Researcher: The target is a DUF1059 domain-containing protein from Actinomycetota: MKSMTCNQLGGACEQIFSGETFDELASQSQRHGKEMFGANDGPHMAAMGKMMELMNSGEMDSWMAARKAEFEAL

The starting antibody Fv, numbered sequentially along each chain, is: VH: EVQLQQSGPELVKPGASVKISCKASGYTFKNYFLHWVKQSHGKSLEWVGYTVASFDVTGYNQKFKSKATLTLDNSSRTAYMELRSLTSEDSAVYYCVRVDYYRGAYVFRYWGQGTTLTVSS VL: DIKMTQSPSSMYASLGERVTITCKASQGISNELSWFQQKPGKSPKTLIYRASSLEDGVPSRFSGSGSGQDYSLTISSLEYEDMGIYYCLQTYLFPATFGAGTKLELK

Predicted complex (target, then binder):
Amino acid sequence: MKSMTCNQLGGACEQIFSGETFDELASQSQRHGKEMFGANDGPHMAAMGKMMELMNSGEMDSWMAARKAEFEAL
Amino acid sequence: EVQLQQSGPELVKPGASVKISCKASGYTFKNYFLHWVKQSHGKSLEWVGYTVASFDVTGYNQKFKSKATLTLDNSSRTAYMELRSLTSEDSAVYYCVRVDYYRGAYVFRYWGQGTTLTVSS
Amino acid sequence: DIKMTQSPSSMYASLGERVTITCKASQGISNELSWFQQKPGKSPKTLIYRASSLEDGVPSRFSGSGSGQDYSLTISSLEYEDMGIYYCLQTYLFPATFGAGTKLELK
Repeated sequence: MKSMTCNQLGGACEQIFSGETFDELASQSQRHGKEMFGANDGPHMAAMGKMMELMNSGEMDSWMAARKAEFEAL
Repeated sequence: EVQLQQSGPELVKPGASVKISCKASGYTFKNYFLHWVKQSHGKSLEWVGYTVASFDVTGYNQKFKSKATLTLDNSSRTAYMELRSLTSEDSAVYYCVRVDYYRGAYVFRYWGQGTTLTVSS
Repeated sequence: DIKMTQSPSSMYASLGERVTITCKASQGISNELSWFQQKPGKSPKTLIYRASSLEDGVPSRFSGSGSGQDYSLTISSLEYEDMGIYYCLQTYLFPATFGAGTKLELK
């Protein structure tokens, strides 16, 4: 059982996600993000914007690999 | 070249519904915010809401939540705004806008040409 | 909701004149303010984002300044093509909200 925060996974808060795999944490983070976007939460919308910049610059794969490495080191 | 091509003008009766489309080209549609803006009487601007295809997310201005439904079709790179229970107060020009998150700020960068909606009896 | 109070509602100015349009937010908006120009029959066009950053392709005679609640758009030397309506927009707190607009006309 390993834990990372919403902020560590590209979000905008200290919500904690826990699981056995990185994919489990990523799924929890995405579900939480979707709730925040529907509420027009400014900080999470800004975080989503940053993620979109990474996708458009081709940097998303390396960013995700770094997050997964952080998970594995826990 | 980035383009947002909106559907043509609509003349409708009170109580009806209308669906305005916004077809995007020249960019990776799923990776950008698409916002909607209402302009009443050629001047007053109001933010309606937004959609993001890659996250299947929609957010609304509470003022429009019972009036508008915002949807996306990523395969056709088209956004839609449905307006229901139309009244004369819904008569306006409606814009779709690609909004970039750039250097820490929202930039309303590319605007569709607008769709004029006229509601009259 | 954050109210944006834009002044003046309209104005006349001469070619070459320095023009200043202001927006006041009902609370601090941390420079999350944009300025737009709209010409008759056209869609709005972004001039300034993040209070002071000039959008690509916009003439350098346009500038933005301000912080907190108080923001300004300045045209250093008015040109004929600058006629139109100018709007501010805050994106600090959603719903995003626009100023009421300033109509700029030549004398």

Modeller: All the structures and outcomes here are computed predictions, untested by experiment.

Researcher: What does heavy-chain Val52Leu do?

Modeller: It is predicted to impair binding. Leucine touches target Met48 and Met52 just as valine does, but heavy-chain Tyr106 loses its hydrogen bond to the backbone of target Ala46. The longer side chain may shift the fit.

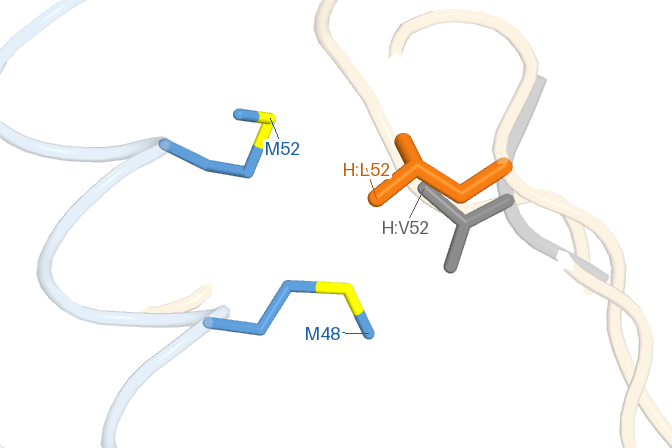
Heavy-chain Val52Leu beside target Met48 and Met52, with the old side chain gray, the new one orange and target residues blue. Each close-up shows one of several predicted models, with close polar atoms joined by dashes; the description keeps to bonds found in a majority of the models.

Researcher: And light-chain Phe94Gln?

Modeller: This mutant is inferior by the score. Glutamine still lies against target Asn40 and Met45, but heavy-chain Tyr50 and Tyr106 each lose a hydrogen bond to the target backbone. A polar amide probably suits the methionine less well.

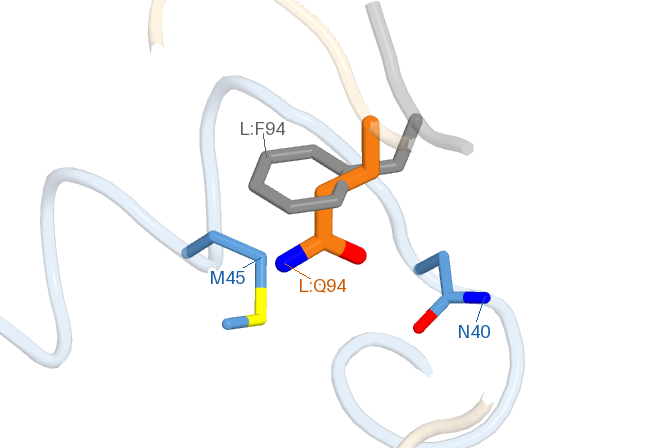
Light-chain Phe94Gln with target Asn40 and Met45.

Researcher: What about heavy-chain Tyr101Met, in CDR-H3?

Modeller: It is predicted to be damaging. Tyrosine covers target Ala46, Gly49 and Lys50, whereas methionine reaches only Gly49. A broad ring seems to fit the flat patch that glycine leaves on a helix.

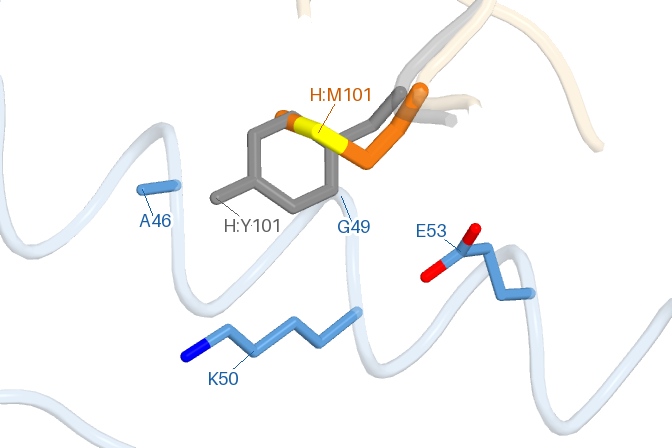
Heavy-chain Tyr101Met with target Ala46, Gly49, Lys50 and Glu53.

Researcher: How does heavy-chain Tyr50Leu + Gly59Arg fare?

Modeller: The pair is inferior by the score. Leucine meets target Phe37 but gives up tyrosine's hydrogen bond to that residue's backbone and its contacts with target Met45 and Met48. Arginine adds hydrogen bonds to target Phe37 and Asn40, while heavy-chain Tyr60 loses its own to Asn40. Neither mutation can be blamed alone.

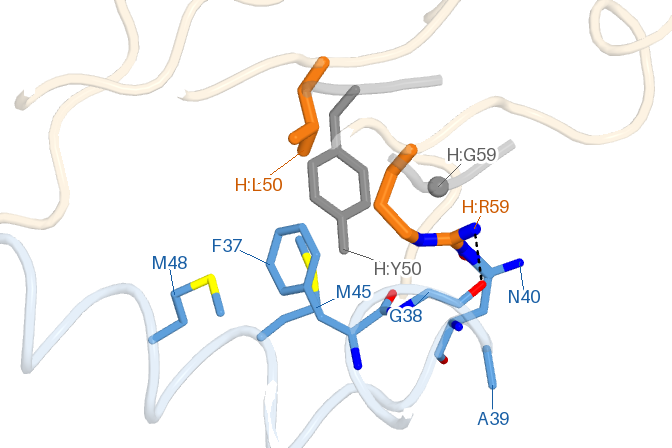
Heavy-chain Tyr50Leu + Gly59Arg with target Phe37, Asn40, Met45 and Met48.

Researcher: And heavy-chain Asp56Gly + Tyr106Trp?

Modeller: They are predicted to be tolerated, without gain, so the parent sequence stays. Glycine removes a salt bridge to target Lys34. Tryptophan remains against target Met45 but drops the hydrogen bonds to the Met45 and Ala46 backbone. Those polar links may be dispensable, or offset by new packing elsewhere.

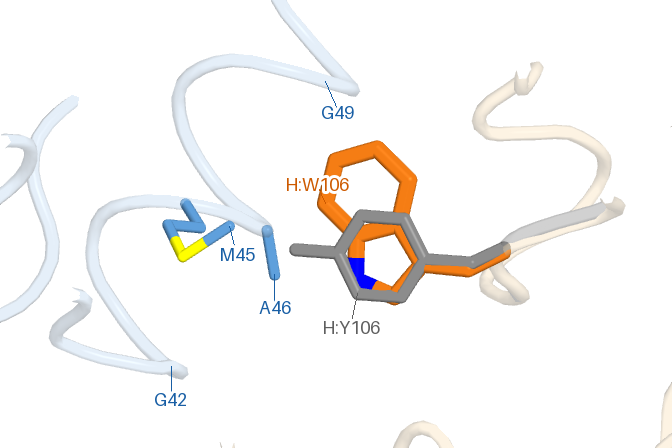
Heavy-chain Tyr106Trp with target Gly42, Met45, Ala46 and Gly49.

Researcher: What happens with heavy-chain Tyr50Ser + Ser54Val?

Modeller: This mutant is far superior by the score and becomes the parent sequence. Ser50 trades tyrosine's hydrogen bond and methionine contacts for packing against target Phe37, which heavy-chain Phe33 and Val52 now also reach. Val54 rests on target Met52 and Met55, where serine only grazed Met55. Less crowding and added hydrophobic contact could both contribute.

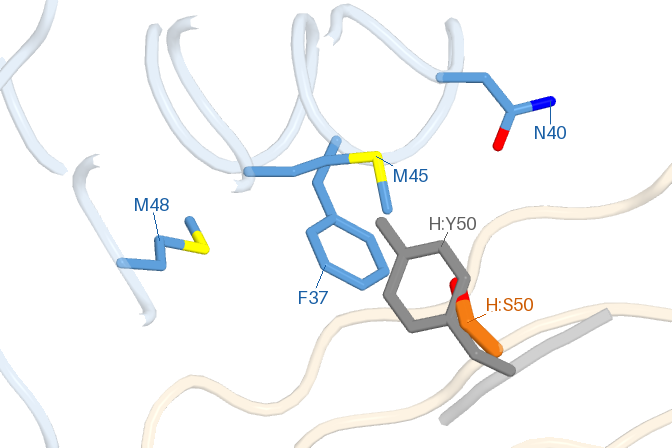
Heavy-chain Tyr50Ser with target Phe37, Asn40, Met45 and Met48.

Researcher: What about heavy-chain Thr58Asp + light-chain Phe94Met?

Modeller: Predicted binding is about the same, and neither is kept. Heavy-chain position 58 stays at the fringe of target Phe37 and Gly38. Methionine preserves phenylalanine's contacts with target Asn40 and Met45. Given the glutamine result, hydrophobicity may matter more here than a ring.

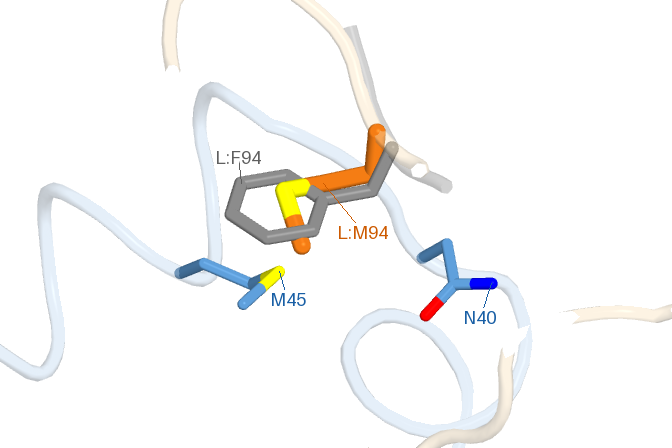
Light-chain Phe94Met with target Asn40 and Met45.

Researcher: And heavy-chain Leu34Met, in CDR-H1?

Modeller: It is level with the parent sequence by the score and is not adopted. Neither side chain contacts the target consistently, and a new hydrogen bond from the heavy-chain Asp56 backbone to target Lys34 brings no evident benefit.

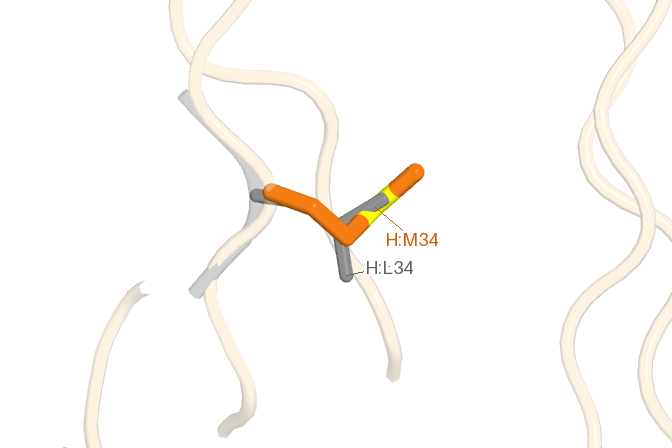
Heavy-chain Leu34Met, with no target residue near enough to draw.

Researcher: How does heavy-chain Asn31Lys fare?

Modeller: It is predicted to impair binding severely. Asparagine lies against target Met55 and Asn56 and hydrogen-bonds to Asn56 through its side chain. Lysine keeps Met55 but holds Asn56 only through its own backbone, and heavy-chain Tyr32 also loses its bond to Asn56. A short amide appears to suit this spot.

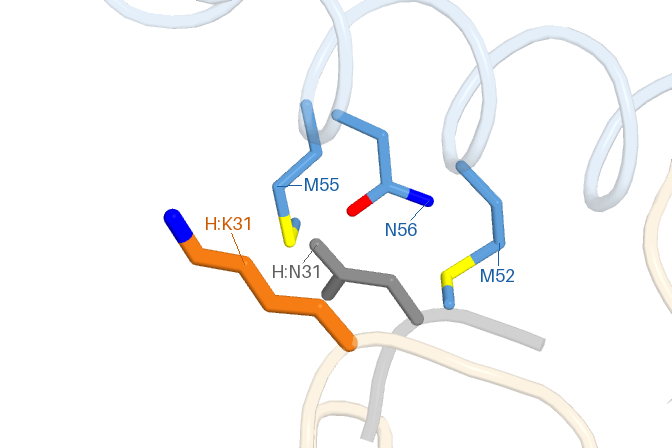
Heavy-chain Asn31Lys with target Met52, Met55 and Asn56.

Researcher: What does heavy-chain Phe55His + Gly59Asn do?

Modeller: The pair is predicted to be neutral, leaving the parent sequence unchanged. Of phenylalanine's contacts with target Met48, Met52 and Met55, histidine retains only Met48. Asparagine hydrogen-bonds to target Asn40 and the Phe37 backbone, which glycine hardly reaches. A loss and a gain may be cancelling.

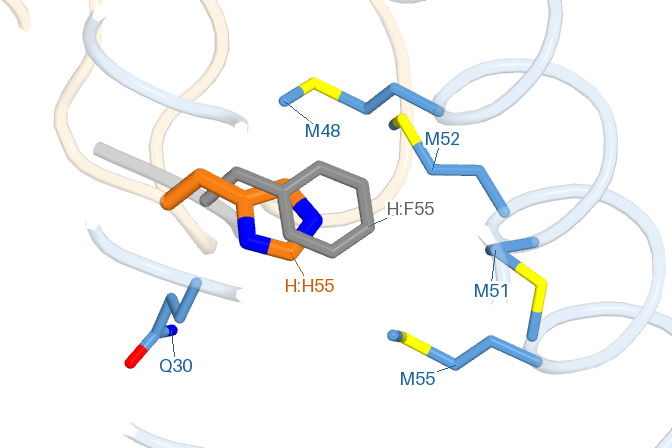
Heavy-chain Phe55His with target Met48, Met51, Met52 and Met55.

Researcher: And heavy-chain Tyr106Arg?

Modeller: By the score, it is far inferior. The hydrogen bond to the target backbone moves from Ala46 to Gly42, and heavy-chain Val54 and Val57 lose target Met52 and Met48, respectively. Since the tryptophan-containing mutant is tolerated without the Ala46 bond, the likelier problem is replacing an aromatic ring with a flexible, charged chain.

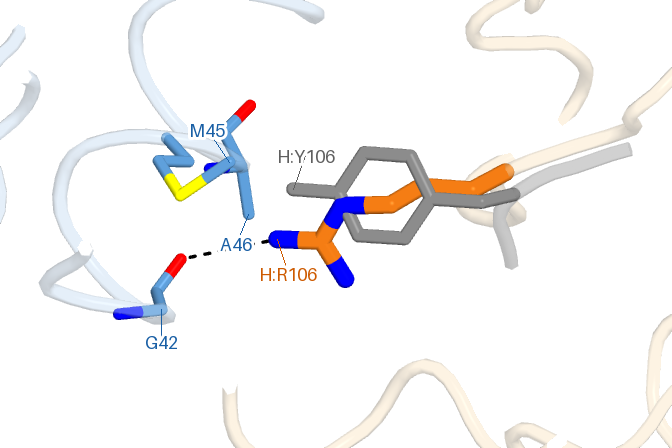
Heavy-chain Tyr106Arg with target Gly42, Met45 and Ala46.

Researcher: What about heavy-chain Phe29Ser?

Modeller: It is predicted to improve binding and joins the parent sequence. Phenylalanine has no stable target contact, and serine only brushes target Asn56. However, heavy-chain Lys30 now meets Asn56 and hydrogen-bonds to its backbone. Heavy-chain Asn31 shifts its packing from target Met55 and Asn56 to Met52, while heavy-chain Tyr32 loses its Asn56 bond. The benefit probably comes indirectly, as CDR-H1 resettles.

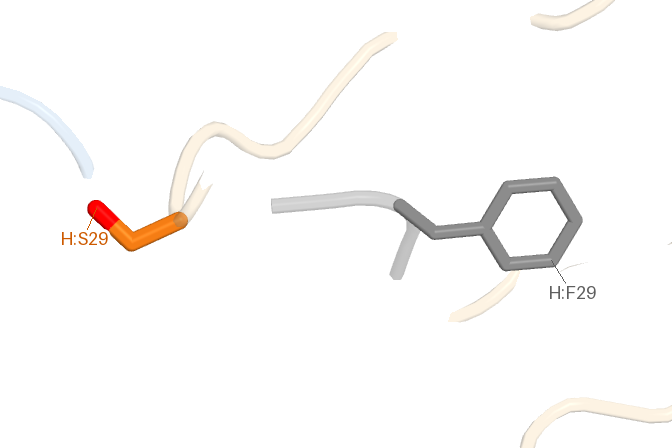
Heavy-chain Phe29Ser, with the old binder overlaid on the new pose and no target residue near enough to draw.

Researcher: What happens with heavy-chain Tyr32Asp + Ser50Tyr?

Modeller: Together they are predicted to be highly damaging. Tyr50 regains its original contacts with target Phe37, Met45 and Met48. Asp32 lacks tyrosine's slight contact with target Met52, and heavy-chain Lys30 and Asn31 each lose a hydrogen bond to target Asn56. Renewed crowding, a disturbed CDR-H1 or both could be responsible.

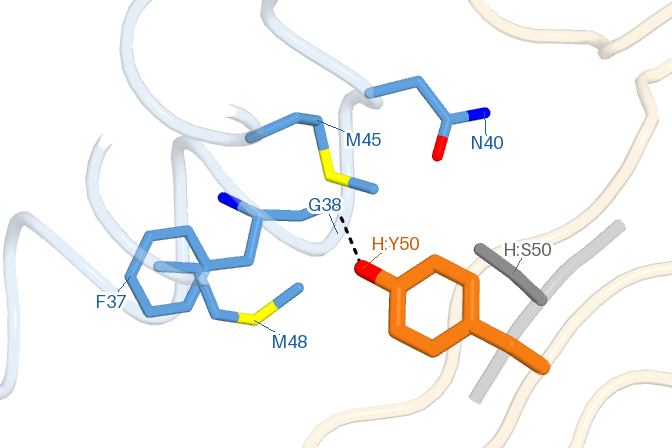
Heavy-chain Ser50Tyr with target Phe37, Asn40, Met45 and Met48.

Researcher: How does heavy-chain Val57Asp fare?

Modeller: This mutant is far inferior by the score. Valine sits against target Lys34, Phe37 and Met48. Aspartate gains a salt bridge to Lys34 but loses Met48, and heavy-chain Val54 loses target Met52. The salt bridge probably cannot repay the cost of putting a charge in this hydrophobic patch.

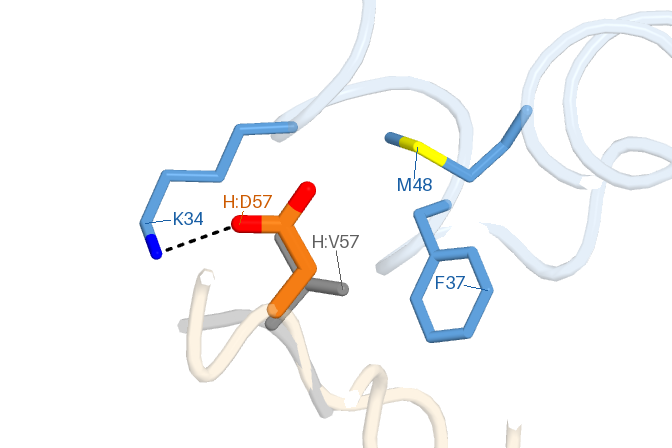
Heavy-chain Val57Asp with target Lys34, Phe37 and Met48.

Researcher: And heavy-chain Thr58Asn?

Modeller: It is predicted to be tolerated, with no advantage, and is not kept. Both side chains merely skim target Phe37 and Gly38, as aspartate does.

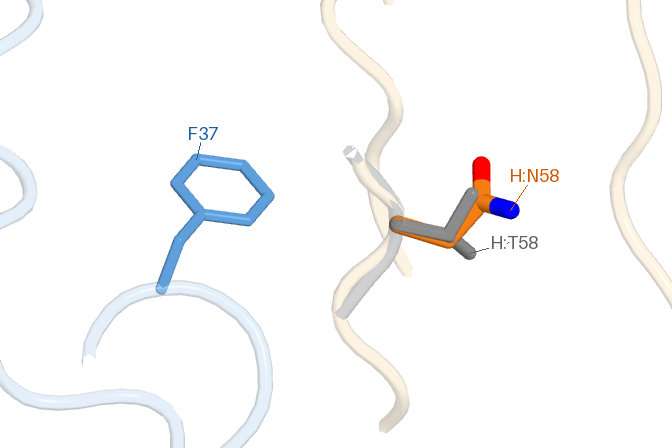
Heavy-chain Thr58Asn with target Phe37.

Researcher: What does heavy-chain Asn31Ile + Gly59Arg do?

Modeller: The pair is predicted to impair binding greatly. In the parent sequence, Asn31 hydrogen-bonds to target Asn56, which an isoleucine side chain cannot do, and Gly59 makes little contact. The mutant cannot be placed reliably on the target, so its contacts offer no explanation.

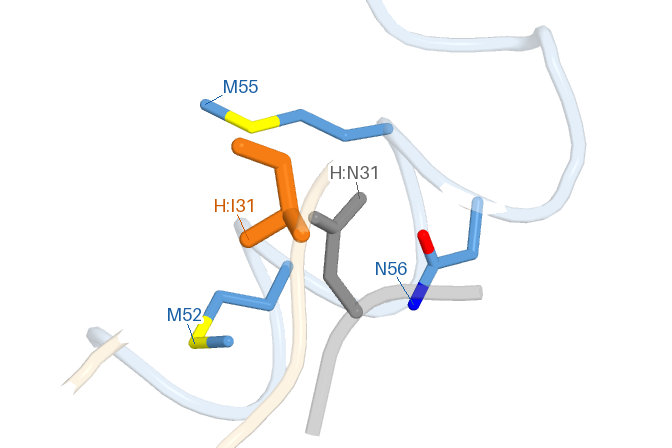
Heavy-chain Asn31Ile with target Met52, Met55 and Asn56.

Researcher: Which design is best overall?

Modeller: The one carrying heavy-chain Phe29Ser + Tyr50Ser + Ser54Val. It is far superior to the start by the score, with a confidently predicted interface: VH: EVQLQQSGPELVKPGASVKISCKASGYTSKNYFLHWVKQSHGKSLEWVGSTVAVFDVTGYNQKFKSKATLTLDNSSRTAYMELRSLTSEDSAVYYCVRVDYYRGAYVFRYWGQGTTLTVSS VL: DIKMTQSPSSMYASLGERVTITCKASQGISNELSWFQQKPGKSPKTLIYRASSLEDGVPSRFSGSGSGQDYSLTISSLEYEDMGIYYCLQTYLFPATFGAGTKLELK

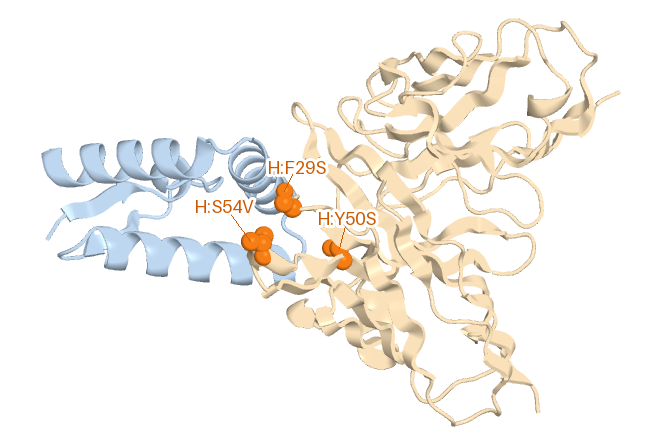
The final complex, with the target pale blue, the binder pale orange and side chains that differ from the start as orange spheres.

Researcher: What does this target want from a binder?

Modeller: The predictions favor hydrophobic cover for target Phe37, Met48, Met52 and Met55, supplied by heavy-chain Phe33, Val52, Val54, Phe55 and Val57. A small residue at heavy-chain 50 is favored together with Val54. Aromatic rings suit heavy-chain 101 and 106, along the target helix around Ala46 and Gly49, and a nonpolar side chain suits light-chain 94, beside target Met45.

At the edges, the predictions favor hydrogen bonds. Heavy-chain Lys30 and Asn31 hold target Asn56, apparently helped by serine at heavy-chain 29, and the backbones of heavy-chain Tyr60 and Arg103 hold target Asn40 and Glu53.

They argue against heavy-chain Lys31, Asp57 and Arg106, all of which add charge, and less strongly against extra bulk at heavy-chain 52, losing the ring at heavy-chain 101 or a polar amide at light-chain 94. New polar bonds bring no predicted gain in the mutants that give up methionine contacts for them.